# Supplementary Note: Stepwise Substitutions in an Antibody Fv Against a Bacterial Deoxyuridine 5'-Triphosphate Nucleotidohydrolase Protein

The target is a bacterial deoxyuridine 5'-triphosphate nucleotidohydrolase protein, of which the sequence shown may be a single domain.

Target sequence: MEQKQVKLMDIALARSGDKGNGSNVGVIARSPEIYAFLDKELTAARVADHFSEIALGGVTRYDLPNLNAFNFLLEESLGGGGTETLITDAQGKVHGLALLHMEVNIDESLLSTIKHD

Starting Fv, with VH and VL each numbered sequentially along the chain shown: VH: EVQLVESGGGLVQPGGSLRLSCAASGFTFSDDNNSWVRQAPGKGLEWVSLIDDKDGKTYYADSVKGRFTISRDNSKNTLYLQMNSLRAEDTAVYYCARIIYGFFFALFDVWGQGTLVTVSS VL: DIQMTQSPSSLSASVGDRVTITCQASQDIFHELNWYQQKPGKAPKLLIYDATLSATGVPSRFSGSGSGTDFTFTISSLQPEDIATYYCQQYEDYPLTFGQGTKVEIK

Co-folded model of the target and the binder:
Amino acid sequence: MEQKQVKLMDIALARSGDKGNGSNVGVIARSPEIYAFLDKELTAARVADHFSEIALGGVTRYDLPNLNAFNFLLEESLGGGGTETLITDAQGKVHGLALLHMEVNIDESLLSTIKHD
Amino acid sequence: EVQLVESGGGLVQPGGSLRLSCAASGFTFSDDNNSWVRQAPGKGLEWVSLIDDKDGKTYYADSVKGRFTISRDNSKNTLYLQMNSLRAEDTAVYYCARIIYGFFFALFDVWGQGTLVTVSS
Amino acid sequence: DIQMTQSPSSLSASVGDRVTITCQASQDIFHELNWYQQKPGKAPKLLIYDATLSATGVPSRFSGSGSGTDFTFTISSLQPEDIATYYCQQYEDYPLTFGQGTKVEIK
Repeated sequence: MEQKQVKLMDIALARSGDKGNGSNVGVIARSPEIYAFLDKELTAARVADHFSEIALGGVTRYDLPNLNAFNFLLEESLGGGGTETLITDAQGKVHGLALLHMEVNIDESLLSTIKHD
Repeated sequence: EVQLVESGGGLVQPGGSLRLSCAASGFTFSDDNNSWVRQAPGKGLEWVSLIDDKDGKTYYADSVKGRFTISRDNSKNTLYLQMNSLRAEDTAVYYCARIIYGFFFALFDVWGQGTLVTVSS
Repeated sequence: DIQMTQSPSSLSASVGDRVTITCQASQDIFHELNWYQQKPGKAPKLLIYDATLSATGVPSRFSGSGSGTDFTFTISSLQPEDIATYYCQQYEDYPLTFGQGTKVEIK
């Protein structure tokens, strides 16, 4: 099997927004086969490592199989509450773009499953 | 694998009360928001109420505000709709729906089969 | 409240026809719009979310487009199993609101 290093943007789309003490980053797989790959590889722990300076309260992954997607809640403070900053739509888009730069190793055969726009 | 099953519908007179239940299976209820959506006979869909999974905040359509109360028992994976002061215009099939909700999404991805409420004298 | 206006309210078309349904929001909702299919006697089913994205398993003949206030849902080649009522739904603000629905029938 030939592995290829790609950025998450090559295999998924991202959507970002805010909720309470954190931000939400949605990741939409570009194919059902990519969804199955990301289900195994794009763990909450791996996303937490990528955002370690920002997601001090941790990362929770919500699975959205009916949408070929995941939602990651990035919590910015331990314990929540208090004076946490609500991230604006512009700031939320920055977190989505930052997640899309994550590098993953994927079988080249899965790249052929992506339908072009 | 995710299922929602509504119950508690029936015939009731105007001014009466009913409590609807929605049992959820195949997911962890505390990770999802929940909503009631209704459809009057021969009419379109109308959102009724939503309860947020994180802070428990509730939202209501103006047509039901003050008369209906949404609540949830996470230990039983059950959503409730207490309907008081019922009117003829509340006659509808009531659907329980999982809502993927937050700033990012608000969409109904899983629906129950509905329970009929008829308000008639 | 954000009002969602669908048109037409009903249509009848032949198998293989291209069907177009429009949805207009009373204010800018960006791309925060979903499309649902409700077959007779069944609960609604999500087809399109975020204006343009397909839910899992949705046939490729179904598509959505638009942003701002004007949105379009298209069935590129109508099939007999597509007999249903189609609804748009906005999620920009509470209350969440649906369009009135478009009933699609086969001639």

All structures, contacts and outcomes below were computed, and none has been tested by experiment.

## CDR-H1 and the VL loops near target Arg15

The first step combined two substitutions, VH Asp31 to Tyr in CDR-H1 and VL Asp50 to Tyr in CDR-L2. VH Asp31 made only marginal contact with target Tyr62, whereas VL Asp50 formed a salt bridge with target Arg15. The pair was predicted to be harmless, with no real gain, and the starting design remained the template. In a shifted pose, VH Tyr31 lay against target Tyr62 and Asn71 and hydrogen-bonded to Asn71, while VL Tyr50 packed on Leu13 and Arg15 without the salt bridge. The new aromatic contacts possibly offset the lost charge pair.

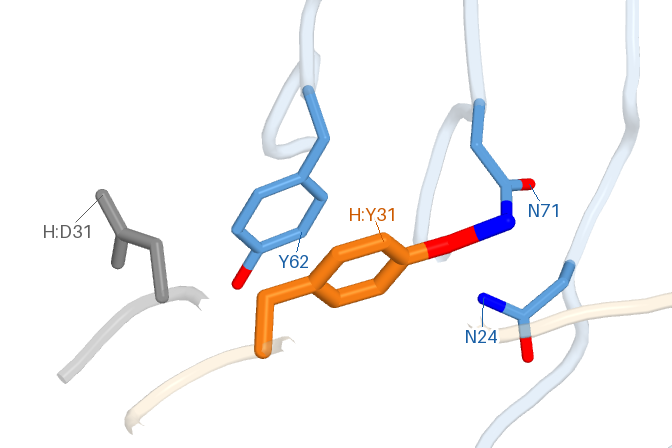
VH Asp31 to Tyr near target Asn24, Tyr62 and Asn71, with the old side chain in gray, the new one in orange and target residues in blue. In every panel, a dashed line is a polar contact in that particular model; the text goes by what most predictions agree on, which may be fewer bonds.

In the next step, VL His31 in CDR-L1, which had no lasting contact with the target, was replaced by Arg. Computed binding stayed level, and the template was unchanged. The new Arg sat close to target Arg15, and VL Thr56 lost a hydrogen bond to the backbone of target Asn68. Two positive charges side by side offer no attraction of their own, which may be why nothing was gained.

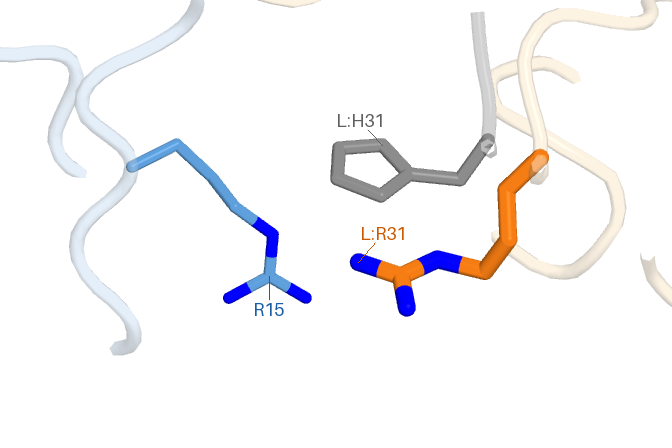
VL His31 to Arg, shown with target Arg15.

## The tip of CDR-H3

VH Gly102 to Ala followed, at a position where the glycine just grazed target Lys19. This version was predicted to bind better than the template and replaced it. The pose moved, yet Ala102 itself had no lasting contact with the target, so the contacts do not explain the gain.

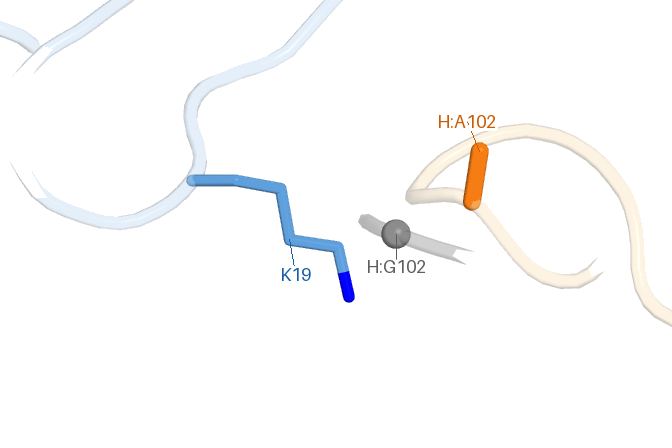
VH Gly102 to Ala, shown with target Lys19.

Two substitutions were then made together on the new template: VH Phe104 to Leu and VL Asp50 to Glu. Phe104 packed on target Arg15, Gly26 and Asn71, and VL Asp50 still held its salt bridge with Arg15. The pair was predicted to be harmful and was not kept. Leu104 had only fleeting contact with Ser16, Lys19 and Asn24, but VL Glu50 preserved the salt bridge. Loss of that charge pair is therefore an unlikely cause, although the contacts do not settle what was.

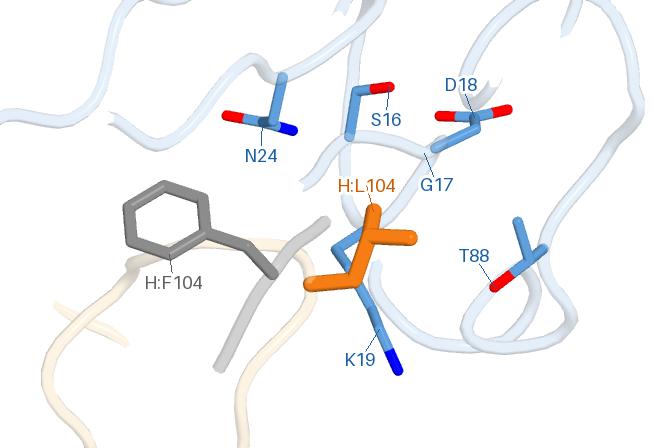
VH Phe104 to Leu, with the old binder laid onto the new pose, near target Ser16, Gly17, Asp18, Lys19, Asn24 and Thr88.

The following step paired VH Phe105 to Gly with VH Leu107 to Tyr. In the template, Phe105 covered target Ile28 and Leu67, and Leu107 also packed on Leu67. The double variant scored below the template, which stayed in place. Gly105 made no lasting contact, while Tyr107 kept its packing on Leu67. VL Glu32 gained a salt bridge with target Lys19, but VH Ile100 lost contact with Leu67 and VH Phe103 with Gly17. Glycine has no side chain with which to cover a greasy surface, a plausible reason for the decline, though the two changes were not separated.

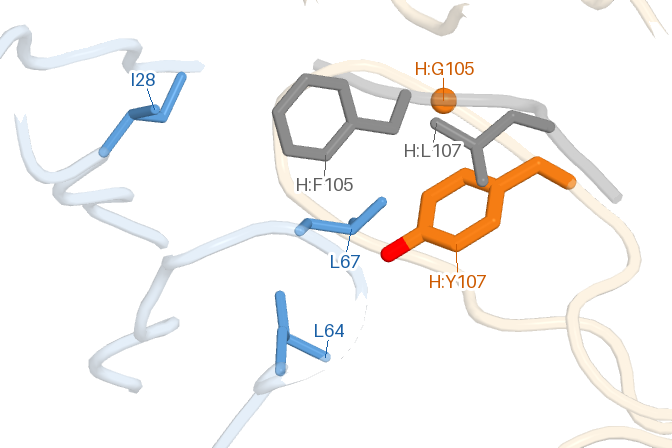
VH Phe105 to Gly and Leu107 to Tyr, shown with target Ile28, Leu64 and Leu67.

## The VL framework tyrosine

VL Tyr49 to Ile came next. This framework tyrosine packed on target Leu67, and its side chain hydrogen-bonded to the backbone of the same residue. Computed binding went down sharply, and the substitution was dropped. The model no longer placed the binder reliably, leaving no new contacts to compare. Isoleucine is nonpolar but has neither an aromatic ring nor a hydroxyl, and the loss of one or both may be responsible.

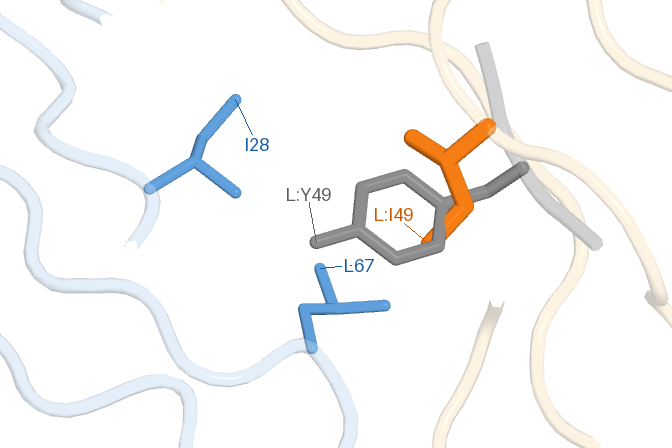
VL Tyr49 to Ile, shown with target Ile28 and Leu67.

## CDR-H3 and CDR-L2 across the target loops

The next step returned to VH Phe104, with its packing on target Arg15, Gly26 and Asn71, and replaced it with Met. The result was predicted to be neutral, and the template stood. The pose shifted, and Met104 packed on Gly17, Asp18, Lys19 and Asn24 instead, while neighboring VH Phe103 exchanged contact with Gly17 for contact with Ile28. A long, flexible, nonpolar side chain may have found a comparable surface.

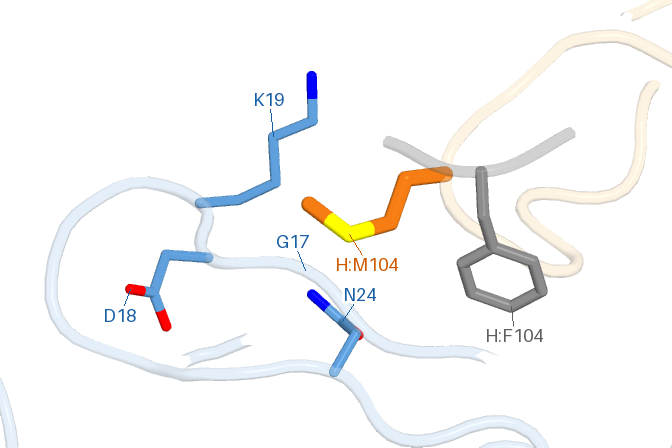
VH Phe104 to Met, with the old binder laid onto the new pose, near target Gly17, Asp18, Lys19 and Asn24.

VH Asp109 to Tyr was combined with VL Ser54 to Gly. Asp109, late in CDR-H3, hydrogen-bonded to target Asn66, and VL Ser54 had no lasting contact. Together they were expected to reduce affinity, so the template was retained. Tyr109 merely skimmed Asn66 in a shifted pose, and VL Gly54 remained clear of the target. The missing hydrogen bond is the likelier cause, but neither change was tested alone.

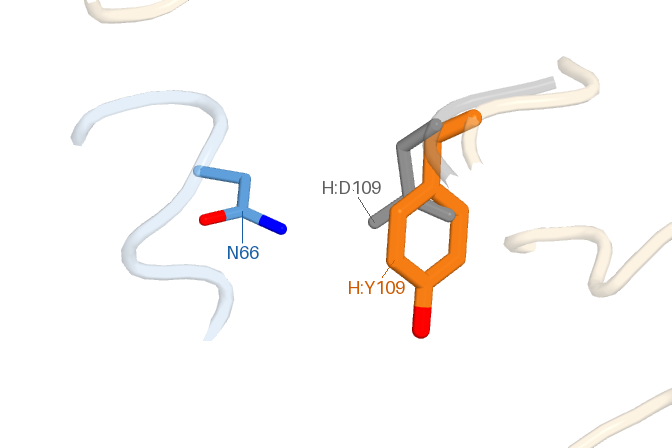
VH Asp109 to Tyr, shown with target Asn66.

VL Asp50 to Thr was then tried alone, at the site of the salt bridge with target Arg15. It was predicted to bind far worse and was set aside. The binder could not be placed with any confidence, so its contacts cannot be described. Threonine has no charge to pair with arginine and no large ring to pack on it instead, which probably explains the drop.

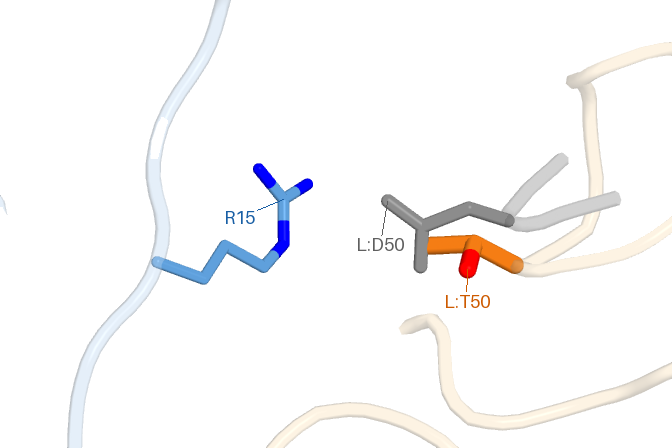
VL Asp50 to Thr, shown with target Arg15.

Another double step changed VH Val110 to Asn and VL Asp50 to Trp. Val110 barely met target Asn66, while VL Asp50 again supplied the salt bridge with Arg15. The pair scored below the template and was not carried forward. Asn110 had no lasting contact, and VL Trp50 packed on target Leu13 with the salt bridge gone. Tryptophan offers a broad ring but cannot balance arginine's charge, which may account for the loss, although Asn110 cannot be excluded.

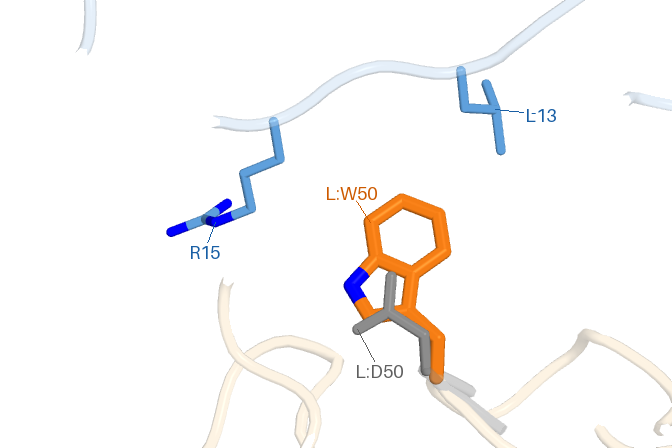
VL Asp50 to Trp, shown with target Leu13 and Arg15.

At VH Tyr101, whose contact with target Lys19 was slight, the substitution was to Phe. No meaningful change was predicted, and the template persisted. Phe101 had no lasting contact after the pose shifted. The tyrosine's hydroxyl was probably contributing little in this template.

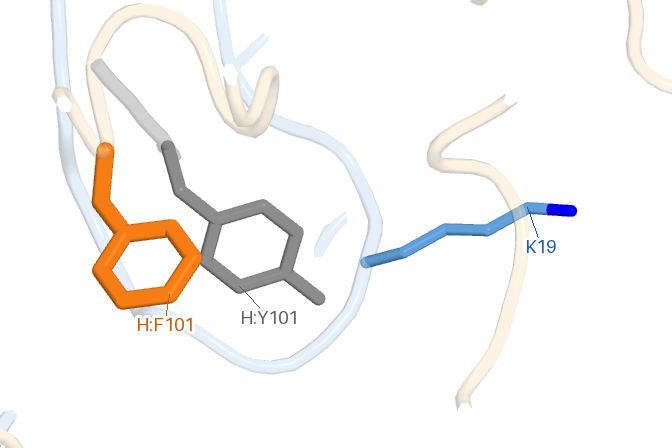
VH Tyr101 to Phe, shown with target Lys19.

## CDR-H3 with CDR-L1, then CDR-H2

VH Phe104 to Gly was joined with VL His31 to Arg. Phe104 still packed on target Arg15, Gly26 and Asn71, and VL His31 still lacked a lasting contact. The combination was predicted to be helpful and became the new template. Gly104 only brushed Ser16 and Gly17, and VL Arg31 again sat near Arg15. Meanwhile, VH Phe103 gained packing on Leu64 but lost Gly17, and VH Phe105 gained packing on Arg15. The small glycine may have given the neighboring phenylalanines room, but the gain belongs to the pair as tested.

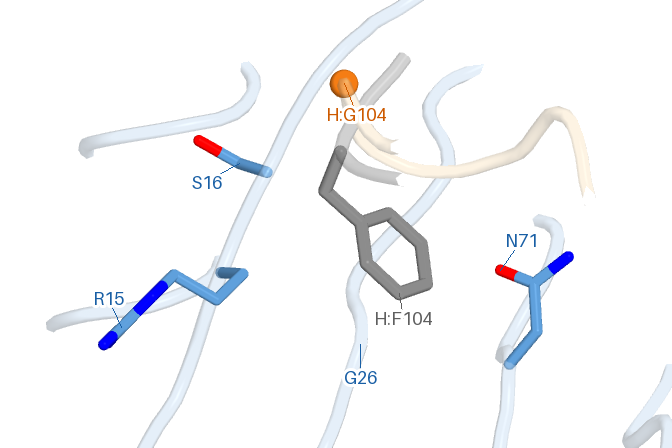
VH Phe104 to Gly, shown with target Arg15, Ser16, Gly26 and Asn71.

In CDR-H2, VH Asp53 to Ser and VH Asp55 to Gly were introduced together; neither aspartate had a lasting contact with the target. The double variant scored above the template and took its place. Ser53 came only marginally near target Asn21, and Gly55 touched nothing. The new contacts arose in CDR-H3: VH Tyr101 packed on Lys19, and VH Phe103 packed on Val25 and formed a backbone-to-backbone hydrogen bond with Lys19. How the CDR-H2 changes led to these is not evident from the contacts.

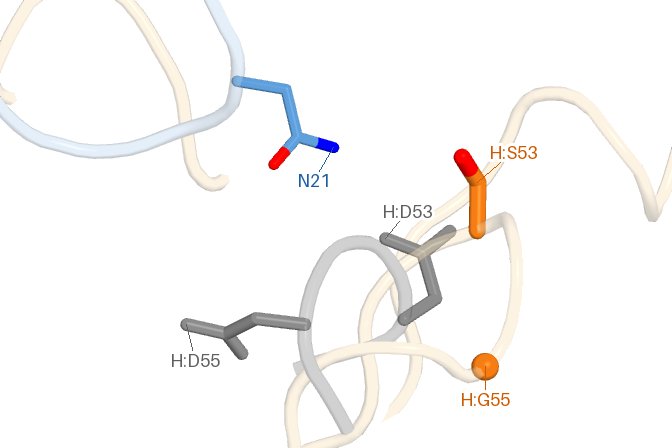
VH Asp53 to Ser and Asp55 to Gly, shown with target Asn21.

## VL positions 31 and 49, with CDR-H1

VL Arg31 to Tyr and VL Tyr49 to Leu were made in one step. Arg31 packed on target Arg15 despite the like charges, and Tyr49 packed on Ile28 and Leu67 while hydrogen-bonding to the Leu67 backbone. Computed binding fell steeply, and the template was kept. Again, no dependable placement emerged. Leucine, like the isoleucine tried earlier, lacks an aromatic ring, which probably matters here; the effect of Tyr31 remains unknown.

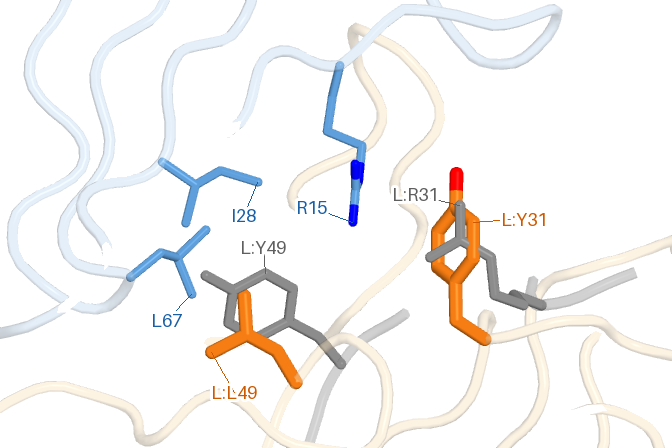
VL Arg31 to Tyr and Tyr49 to Leu, shown with target Arg15, Ile28 and Leu67.

The next pair was VH Asp31 to Glu and VL Tyr49 to Phe. VH Asp31 now packed on target Tyr62, and VL Tyr49 had the contacts just described. The variant was predicted to be harmless but no better, so the template remained. VH Glu31 still packed on Tyr62, and VL Phe49 still packed on Ile28 and Leu67 without the hydrogen bond. This suggests that the ring at position 49 matters more than the hydroxyl.

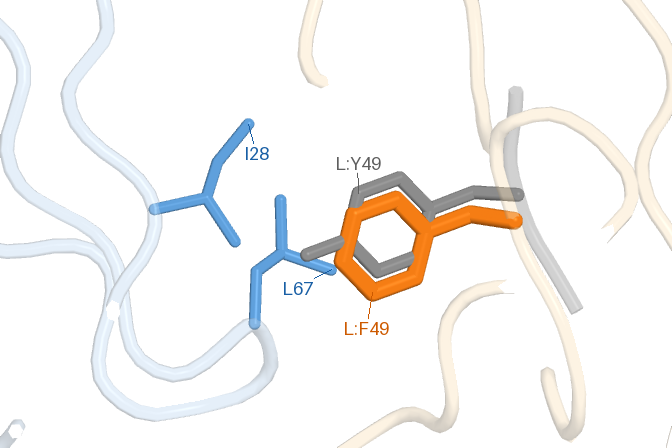
VL Tyr49 to Phe, shown with target Ile28 and Leu67.

## The phenylalanines of CDR-H3

VH Phe103 to Tyr altered the most extensively buried contact of the loop. Phe103 packed on target Arg15, Ser16, Asn24, Val25, Gly26, Leu64 and Asn71, besides its backbone hydrogen bond with Lys19. The change was predicted to be strongly harmful and was rejected. Tyr103 packed only on Asn24, and the backbone bond disappeared. VH Phe105 and VL Tyr49 both lost contact with Ile28, and VL Leu53 lost Leu13. The added hydroxyl, both bulkier and more polar, probably fits this crowded site poorly.

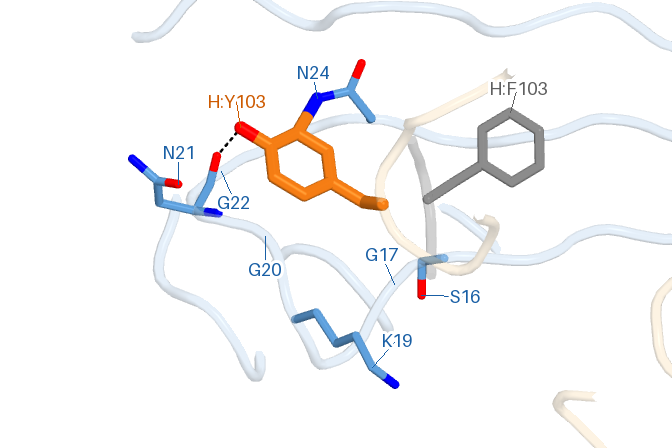
VH Phe103 to Tyr, shown with target Ser16, Gly17, Lys19, Gly20, Asn21, Gly22 and Asn24.

VH Phe105 to Tyr was paired with VL Asp50 to Trp. Phe105 packed on target Arg15 and Ile28, and VL Asp50 held the salt bridge with Arg15. The pair was expected to reduce affinity severely, and the template was left as it was. Tyr105 kept both contacts, whereas VL Trp50 packed on Arg15 without a salt bridge. VL Glu32 gained one with Arg15, but VH Tyr101 lost Lys19 and Gly20, and VH Phe103 lost its backbone bond. Replacing the aspartate is the likelier cause, though this was not isolated.

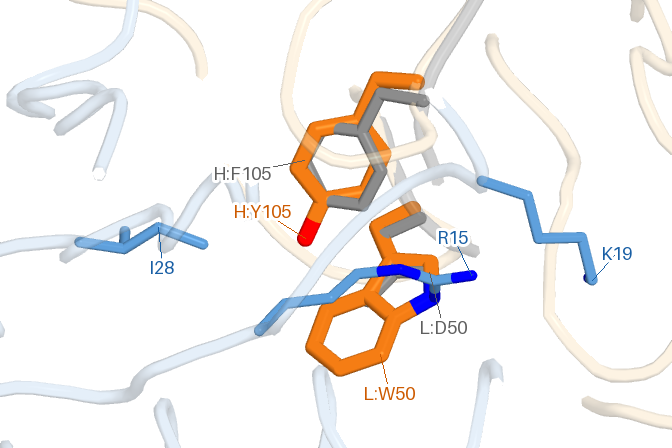
VH Phe105 to Tyr and VL Asp50 to Trp, shown with target Arg15, Lys19 and Ile28.

## The final design

The best design overall was the template from the CDR-H2 step. It carried VH Asp53 to Ser, Asp55 to Gly, Gly102 to Ala and Phe104 to Gly, with VL His31 to Arg. It was predicted to bind far better than the starting design, though confidence in its modeled interface was only moderate.

Final Fv: VH: EVQLVESGGGLVQPGGSLRLSCAASGFTFSDDNNSWVRQAPGKGLEWVSLIDSKGGKTYYADSVKGRFTISRDNSKNTLYLQMNSLRAEDTAVYYCARIIYAFGFALFDVWGQGTLVTVSS VL: DIQMTQSPSSLSASVGDRVTITCQASQDIFRELNWYQQKPGKAPKLLIYDATLSATGVPSRFSGSGSGTDFTFTISSLQPEDIATYYCQQYEDYPLTFGQGTKVEIK

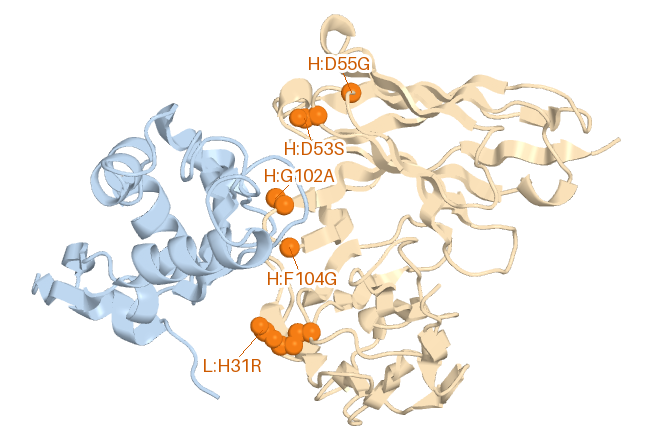
The whole final complex, with the target in pale blue, the binder in pale orange and the side chains that differ from the start as orange spheres.

## What this target wants from a binder

The predictions favor a nonpolar CDR-H3 core set against the target's Leu64, Leu67 and Ile28. At VH 103 they favor phenylalanine, since tyrosine alone was severely harmful. VH 105 appears to need a side chain that covers Ile28, and glycine is best avoided there, although both variants at that position came with a partner. VH 104 is less demanding: methionine was neutral, and glycine belonged to a successful pair. Alanine is favored at VH 102.

On VL, position 49 calls for an aromatic ring. Phenylalanine was tolerated in a pair, while isoleucine alone, and leucine in a pair, coincided with collapse. Position 50 favors a negative charge facing target Arg15. Threonine failed badly by itself and tryptophan did poorly in two pairs, although tyrosine was neutral beside a VH change that added contacts. VH Asp109 is worth keeping for its hydrogen bond to Asn66, with the caution that its replacement was tested only in a pair. Finally, the CDR-H2 aspartates at 53 and 55 seem dispensable, and exchanging both for small residues was predicted to help.